# Fitting an antibody to the flagellar chaperone FliS

The starting design is an antibody Fv that lies against helices of its target, the flagellar secretion chaperone FliS.

Target sequence: MTYAARRPTGSYSVKSYSDIGLETQVMSATPERLITLLYAGARAAIAQARLHLEAGRIVERGQAIGKAIRIVDEGLKLGLNQNAGGEVAANLARLYDYITRTLLTANLKADKEQLDIADRLLADLSEAWQASVDHPAPAVPA

Starting design: VH: QVQLVQSGAEVKKPGSSVKVSCKASGGNFLFDASHWVRQAPGQGLEWIGRIFHALSAANYNQKFKGRATITADKSTSTAYMELSSLRSEDTAVYYCARPNIYTGRILAYWGQGTLVTVSS VL: QIQLTQSPSSLSASVGDRVTITCSASSSVSEMYWYQQKPGKAPKAWIYYAKKLLSGVPSRFSGSGSGTDYTLTISSLQPEDFATYYCQQDSSGPVTFGGGTKVEIK

The two are predicted to dock like this:
């Protein structure tokens, strides 16, 4: 169990999700659906940031990147099951930290490659999440 | 740069299992996925599945679901693919491959291949 | 599962010829990848994101296309270019490869 089935509602600010346009979906979502929505939201924010970067819209780029960082940091990372998640939860926390640092660098340097790296990692994680939900009996190494 | 070294060729009887290893040097295990692809003699490439190392989460081609098991060991930087209930049609070269985070999902790094021959 | 159909399955061409290989997907894909494989060797990553060349790939190679129809073109075929070329997608569902196009020199 990488993510808690239910976290206390105080850990997830409704205002944070309202800032990214996910409030209604998050409030009605199952735990599985919530994580899916958070991955999709972060990737959408990165896609917006890429468009703003290409158009030279610096303020809008920073806003979109900030939105992506909040989703990763406050939605995905804070949702990790610290007690039961074990090594997988620790790995995810490190990946989320790397993603947010990559997004910060992308904004500071206006670096499209860094946006693409962050998006690619989120896509990989989203796919891996869906695979573990669809096939919940992960192989134990021999 | 990432280098992938696979275990040696195997000859197996029908009904048995084979487990192929793929040891990596270089790269970041946490960020990597390991893919397995096979190629029967004179044939094209066939994807078996992949494992996302950070989550120990594997996806499989439906054709191999129930027979293939893909795992990874962080302490040795090694990925494994086990194929059970072997048949003569499973005779192929088995490759491990990994993407490079900078070039999308293309499989940038390939092992040397492991020939698995299934014959009675 | 997205099926990739490559055409032609094989071709013979002379050094200096322009060669075009096509890859058609059964449904729209967001990205297309190409590999070169020589006999007895592992495939080599060749073109990513439909049109970007991997490091070390000669500039005579190019890729194009979007949606369901993609091409790999060699502007002036060289002796070292005879190989089998595979397209590959990883947009959704299982990863799939095209059947391959074998390029032989006349």
């Amino acid at each position: 169990m990488t993510y808690a089935a239910r976290r206390p509602t105080g850990s997830y600010s409704v205002k944070s999700y309202s800032d990214i346009g996910l409030e209604t979906q998050v409030m009605s979502a199952t735990p599985e659906r919530l994580i899916t929505l958070l991955y999709a939201g972060a990737r959408a924010a990165i896609a917006q940031a890429r468009l703003h970067l290409e158009a030279g819209r610096i303020v809008e780029r920073g806003q979109a990147i900030g939105k992506a960082i909040r989703i990763v940091d406050e939605g995905l990372k804070l949702g990790l099951n610290q007690n039961a998640g074990g090594e997988v939860a620790a790995n995810l926390a490190r990946l989320y930290d790397y993603i947010t640092r990559t997004l910060l660098t992308a904004n500071l340097k206006a670096d499209k490659e860094q946006l693409d790296i962050a998006d690619r990692l989120l896509a990989d994680l989203s796919e891996a999440w869906q695979a573990s939900v669809d096939h919940p009996a992960p192989a134990v190494p021999a | 740069q990432v280098q992938l070294v696979q275990s040696g060729a195997e000859v197996k009887k029908p009904g048995s299992s084979v487990k192929v290893s793929c040891k990596a040097s270089g790269g970041n295990f946490l960020f990597d996925a390991s893919h397995w692809v096979r190629q029967a003699p004179g044939q094209g490439l066939e994807w078996i599945g992949r494992i996302f190392h950070a989550l120990s989460a594997a996806n499989y081609n439906q054709k191999f679901k129930g027979r293939a098991t893909i795992t990874a060991d962080k302490s040795t930087s090694t990925a494994y693919m086990e194929l059970s209930s072997l048949r003569s049609e499973d005779t192929a070269v088995y490759y491990c491959a990994r993407p490079n985070i900078y070039t999308g999902r293309i499989l940038a790094y390939w092992g040397q291949g492991t020939l698995v021959t299934v014959s009675s | 599962q997205i099926q990739l159909t490559q055409s032609p399955s094989s071709l013979s061409a002379s050094v200096g010829d322009r060669v075009t290989i096509t890859c058609s997907a059964s449904s729209s894909v967001s990205e297309m990848y190409w590999y070169q494989q020589k006999p007895g060797k592992a495939p080599k990553a060749w073109i990513y994101y439909a049109k970007k060349l991997l490091s070390g790939v000669p500039s005579r190679f190019s890729g194009s296309g979007s949606g369901t129809d993609y091409t790999l073109t060699i502007s002036s075929l060289q002796p070292e270019d005879f190989a089998t070329y595979y397209c590959q997608q990883d947009s959704s569902g299982p990863v799939t490869f095209g059947g391959g196009t074998k390029v032989e020199i006349k």

Residues are numbered sequentially along each chain, not by an antibody scheme. All structures and binding effects here, however believable, are computed rather than measured.

The heavy chain makes nearly all the contacts. Its first binding loop, CDR-H1, rests on target Asn91, Leu95 and Tyr98, while CDR-H2 spans target Val88, Leu92 and Ala128. CDR-H3 covers target Ile117, Arg120 and Leu121. Heavy Arg50 and Arg105 form salt bridges with target Glu127, and the latter also pairs with target Asp124. Each variant is compared with the incumbent, the best design so far.

## Heavy Phe31 to Leu

Should heavy Phe31 to Leu be adopted, the target is predicted to be held about equally tightly. Leucine keeps the ring's contact with target Tyr98 and trades target Leu95 for Leu121, while heavy Leu55 gains target Leu125. These hydrophobic exchanges may balance out, and the incumbent stays.

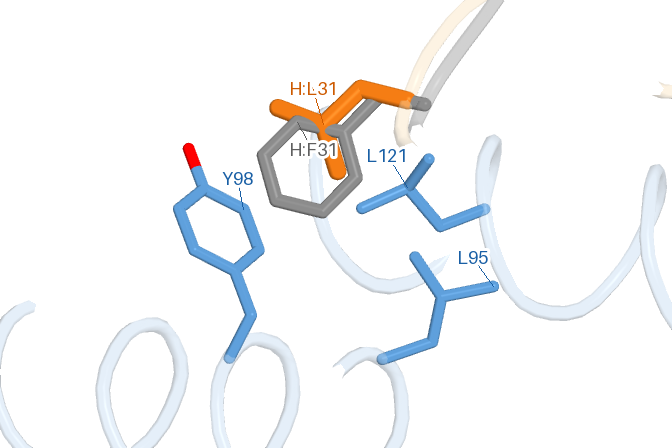
Heavy Phe31 to Leu, with the old side chain gray, the new one orange, and target Leu95, Tyr98 and Leu121 blue. These views use one predicted model apiece and draw its polar contacts as dashes; the discussion ignores those that don't recur across predictions.

## Heavy Asn59 to Asp

Heavy Asn59 to Asp appears to have little effect on predicted binding. Asparagine only grazes target Glu127 and Ala131, and aspartate makes no lasting contact. Target Arg120 loses a hydrogen bond to the heavy Gly104 backbone but gains packing from heavy Arg105. The mutation is dropped.

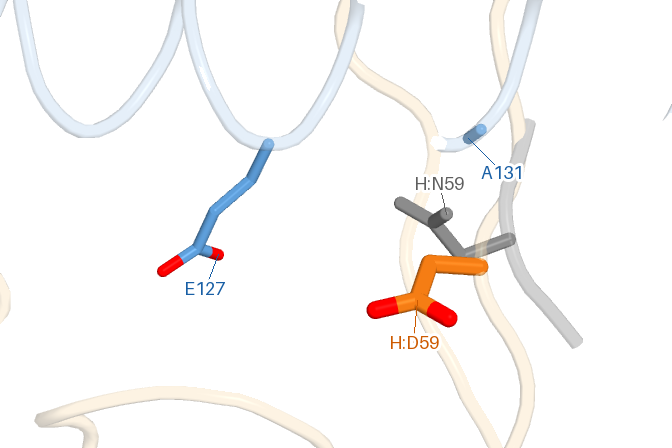
Heavy Asn59 to Asp, with target Glu127 and Ala131.

## Heavy Leu30 to Pro

Following heavy Leu30 to Pro, the modelled complex is about as stable as before. Proline gives up leucine's contacts with target Asn91 and Leu95. Other residues may compensate, since heavy Phe29 now meets target Tyr98 and Leu121, and heavy Ala54 settles against target Asn91. Leucine stays.

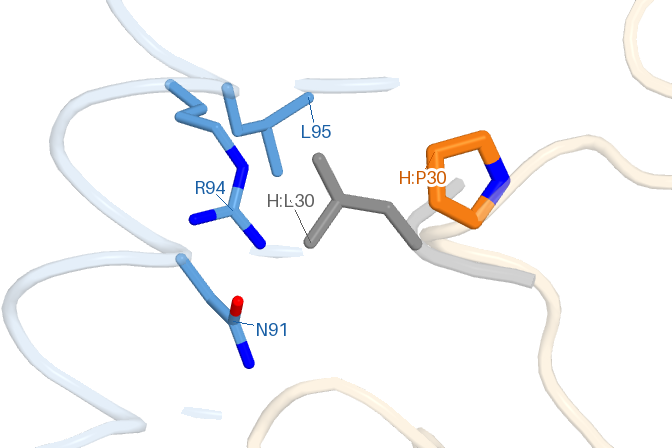
Heavy Leu30 to Pro, with target Asn91, Arg94 and Leu95.

## Heavy Leu30 to Tyr

If heavy Leu30 to Tyr is adopted, the target is expected to be held more weakly. Tyrosine retains target Asn91 but loses target Leu95, and new packing elsewhere does not rescue the variant. Proline sheds the same contact without penalty, so the ring's bulk or the lack of help from heavy Phe29 may be responsible. The incumbent stands.

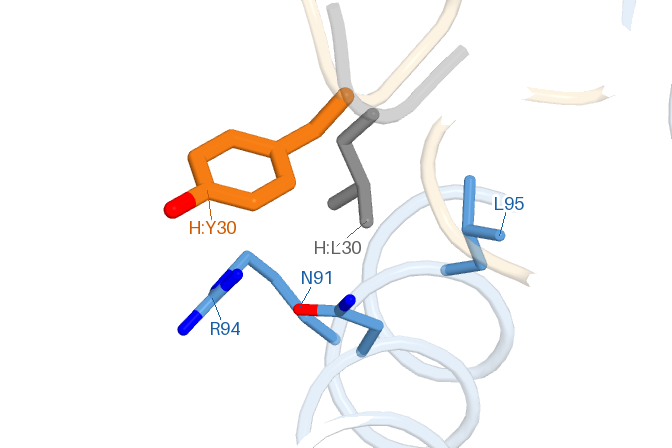
Heavy Leu30 to Tyr, with target Asn91, Arg94 and Leu95.

## Heavy Arg105 to Asn

Heavy Arg105 to Asn appears to impair predicted binding severely. Arginine bridges target Asp124 and Glu127, an acidic pair that a short, neutral amide probably cannot satisfy. The variant cannot be placed reliably on the target, so its contacts are unknown, and it is rejected.

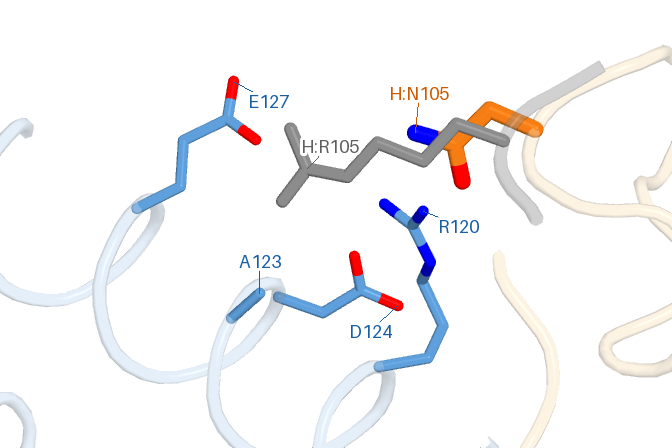
Heavy Arg105 to Asn, with target Arg120, Ala123, Asp124 and Glu127.

## Heavy Ile101 to Leu

Following heavy Ile101 to Leu, the complex is predicted to be more stable. Leucine preserves the contacts with target Ile117 and Leu121 and adds target Tyr98. The two side chains are equal in size, so branching farther from the backbone seems to suit this hydrophobic patch. The variant becomes the incumbent.

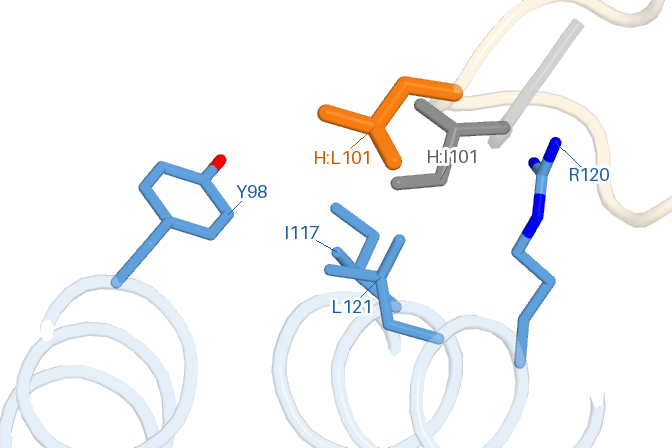
Heavy Ile101 to Leu, with target Tyr98, Ile117, Arg120 and Leu121.

## Heavy Phe52 to Tyr

Should heavy Phe52 to Tyr be adopted, the computed hold on the target will be much the same. The ring still lies on target Asp124, Glu127 and Ala128, and gains a hydrogen bond to that glutamate. The bond may only repay the cost of stripping water from its partners. Phenylalanine remains.

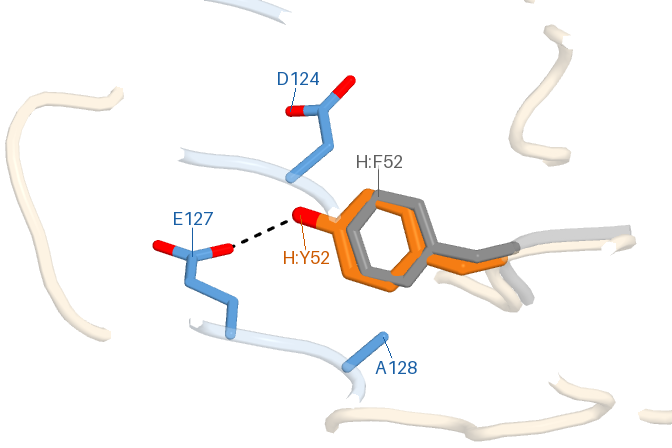
Heavy Phe52 to Tyr, with target Asp124, Glu127 and Ala128.

## Heavy Arg105 to His

Heavy Arg105 to His appears to weaken modelled binding. Packing against target Arg120 persists, but the salt bridges to target Asp124 and Glu127 give way to a hydrogen bond with the aspartate. Heavy Leu101 also loses target Tyr98. Like asparagine, histidine is shorter and largely uncharged, which suggests a need for reach and positive charge. Arginine stays.

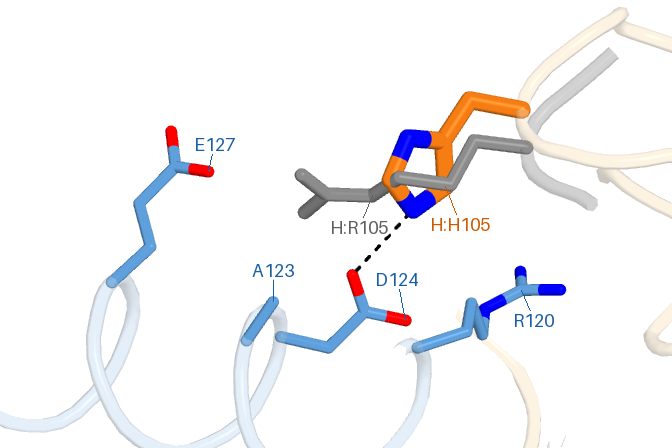
Heavy Arg105 to His, with target Arg120, Ala123, Asp124 and Glu127.

## Heavy Phe52 to Val

After heavy Phe52 to Val, the computed complex is less stable. Valine touches target Asp124 and Ala128 but no longer Glu127, and heavy Leu101 slips off target Tyr98. Since tyrosine is tolerated, a broad ring probably covers this surface better than a small branched group. The variant is set aside.

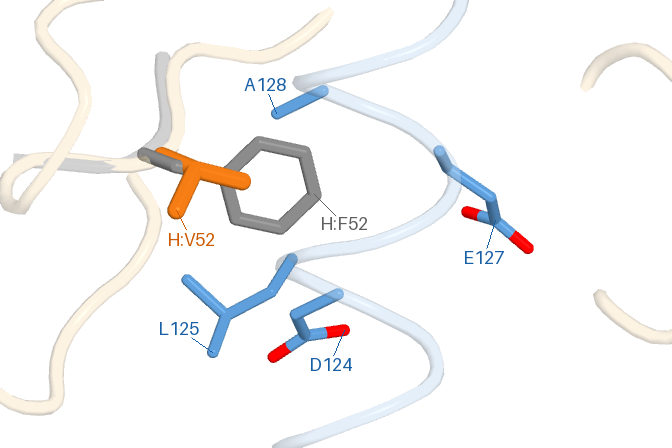
Heavy Phe52 to Val, with target Asp124, Leu125, Glu127 and Ala128.

## Heavy Leu55 to Met

Should heavy Leu55 to Met be adopted, the target is predicted to be held more tightly. In the incumbent, leucine contacts target Leu92, Leu125 and Ala128. Methionine keeps these and also reaches target Val88 and Trp129, plausibly because its longer, flexible chain fits farther between the helices. It joins heavy Leu101 in the new incumbent.

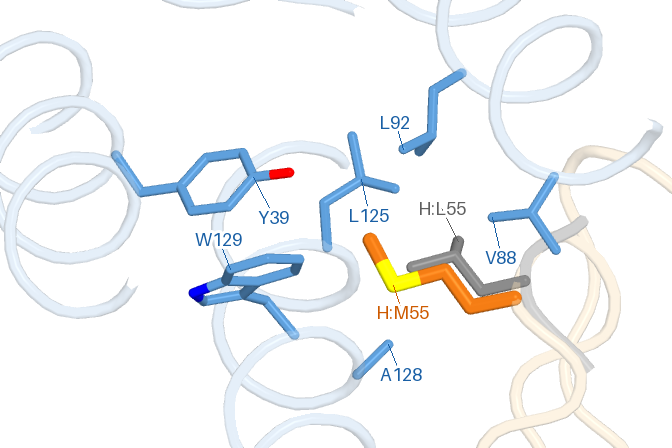
Heavy Leu55 to Met, with target Tyr39, Val88, Leu92, Leu125, Ala128 and Trp129.

## Heavy Tyr102 to Phe

Heavy Tyr102 to Phe appears to impair computed binding. Both rings rest on target Ile117, so the contacts do not explain the cost of removing the hydroxyl. Tyrosine is retained.

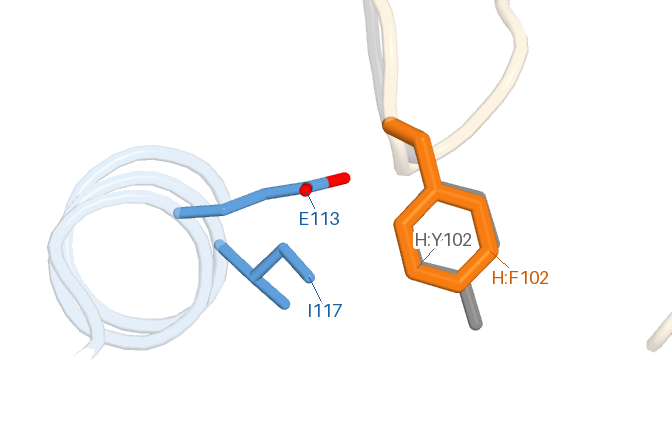
Heavy Tyr102 to Phe, with target Glu113 and Ile117.

## Light Ser92 to Lys

Following light Ser92 to Lys, the predicted stability of the complex is essentially unchanged. Neither residue at this CDR-L3 position keeps steady contact with the target, so the added charge presumably finds no partner there. Serine stays.

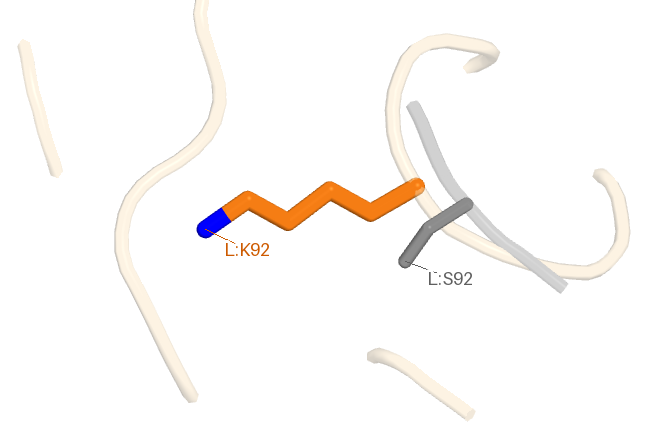
Light Ser92 to Lys, with no target residue near enough to draw.

## Heavy Phe52 to Tyr alongside heavy Met55

If heavy Phe52 to Tyr is made with heavy Met55 present, the target is again expected to be held about as tightly. The ring's packing persists and the hydrogen bond to target Glu127 returns, while heavy Lys74 in the framework loses a salt bridge to target Glu87. The incumbent is unchanged.

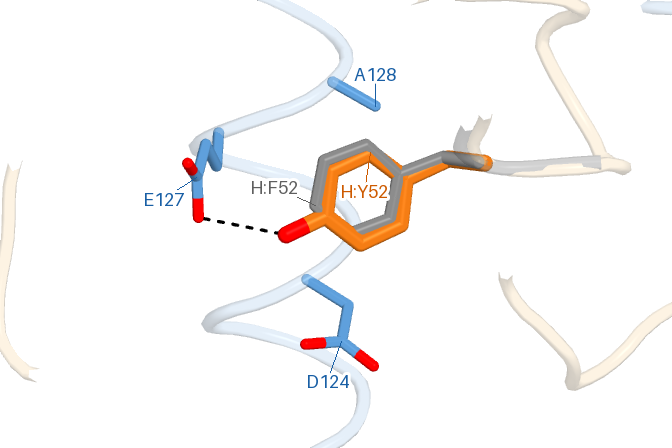
Heavy Phe52 to Tyr, with target Asp124, Glu127 and Ala128.

## Heavy Tyr102 to Glu

Heavy Tyr102 to Glu appears to leave predicted binding much as it is. Glutamate only brushes target Ile117, on which tyrosine rests. Given that phenylalanine keeps this packing yet fares worse, a polar tip may matter more here than a ring. The mutation is not carried forward.

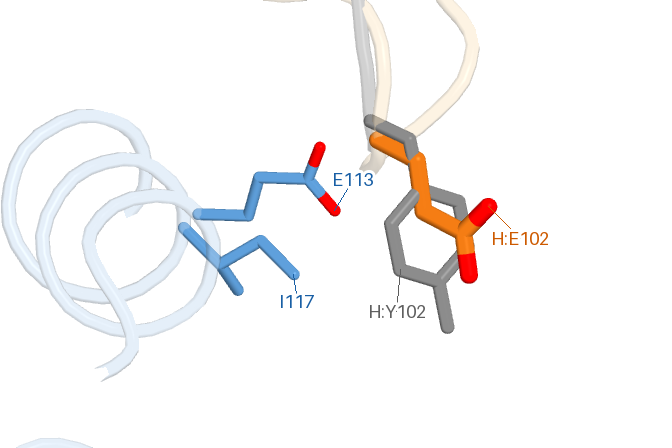
Heavy Tyr102 to Glu, with target Glu113 and Ile117.

## Light Asp90 to Tyr

After light Asp90 to Tyr, the modelled complex is about equally stable. A negative charge near target Glu127 is replaced by a hydrogen bond to it. However, heavy Phe52 loses contact with that glutamate and heavy Pro99 with target Arg120, which may offset the benefit. Aspartate remains.

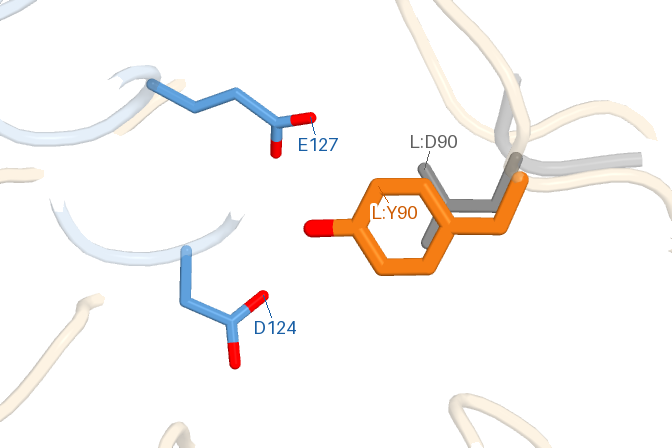
Light Asp90 to Tyr, with target Asp124 and Glu127.

## Heavy Asn100 to Tyr

Should heavy Asn100 to Tyr be adopted, the predicted grip on the target will hardly change. The backbone hydrogen bond to target Arg120 gives way to a glancing contact, suggesting that this bond is dispensable. The incumbent stands.

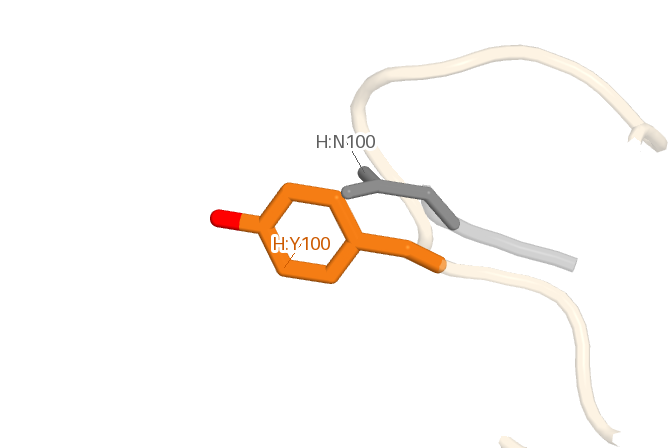
Heavy Asn100 to Tyr, with no target residue close enough to show.

## Heavy Leu101 to Phe

Heavy Leu101 to Phe appears to weaken modelled binding greatly. The ring keeps target Ile117 and Leu121 but loses Tyr98, lying against target Arg120 instead. Its backbone also takes over the hydrogen bond to that arginine from heavy Asn100. Phenylalanine is probably too bulky to sit as leucine does, and it is rejected.

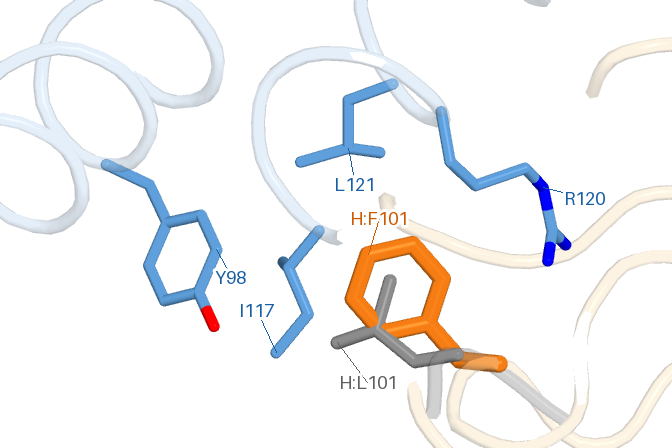
Heavy Leu101 to Phe, with target Tyr98, Ile117, Arg120 and Leu121.

## The resulting design

The best design combines heavy Ile101 to Leu with heavy Leu55 to Met. It is predicted to bind far better than the start, with moderate confidence in the modelled interface.

Final design: VH: QVQLVQSGAEVKKPGSSVKVSCKASGGNFLFDASHWVRQAPGQGLEWIGRIFHAMSAANYNQKFKGRATITADKSTSTAYMELSSLRSEDTAVYYCARPNLYTGRILAYWGQGTLVTVSS VL: QIQLTQSPSSLSASVGDRVTITCSASSSVSEMYWYQQKPGKAPKAWIYYAKKLLSGVPSRFSGSGSGTDYTLTISSLQPEDFATYYCQQDSSGPVTFGGGTKVEIK

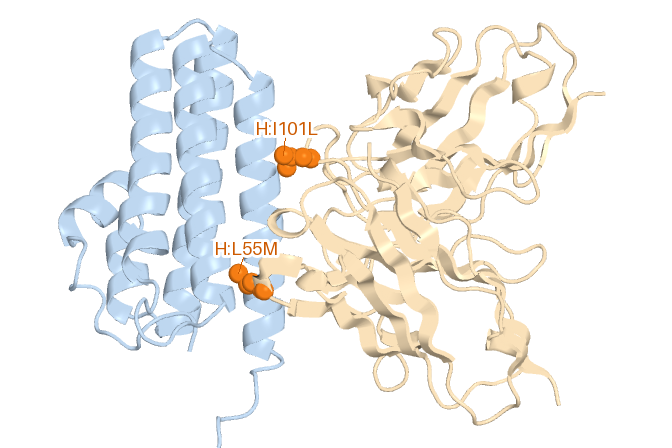
The whole final complex, with the target pale blue, the antibody pale orange, and heavy Met55 and Leu101 as orange spheres.

## What FliS wants from a binder

The predictions favor closely fitted hydrophobic side chains at two sites. Heavy position 101 does best with leucine against target Tyr98, Ile117 and Leu121, and heavy position 55 with methionine reaching across target Val88, Leu92, Leu125 and Trp129. At target Asp124 and Glu127, they favor a long, positive arginine at heavy position 105 and an aromatic ring at heavy position 52. Heavy position 102 seems to prefer a polar end.

They argue against shorter, neutral residues at heavy position 105, phenylalanine at heavy positions 101 and 102, valine at heavy position 52 and tyrosine at heavy position 30. Extra hydrogen bonds to target Glu127 bring no clear predicted gain. The favored route is to refine the hydrophobic fit while preserving the arginine's salt bridges.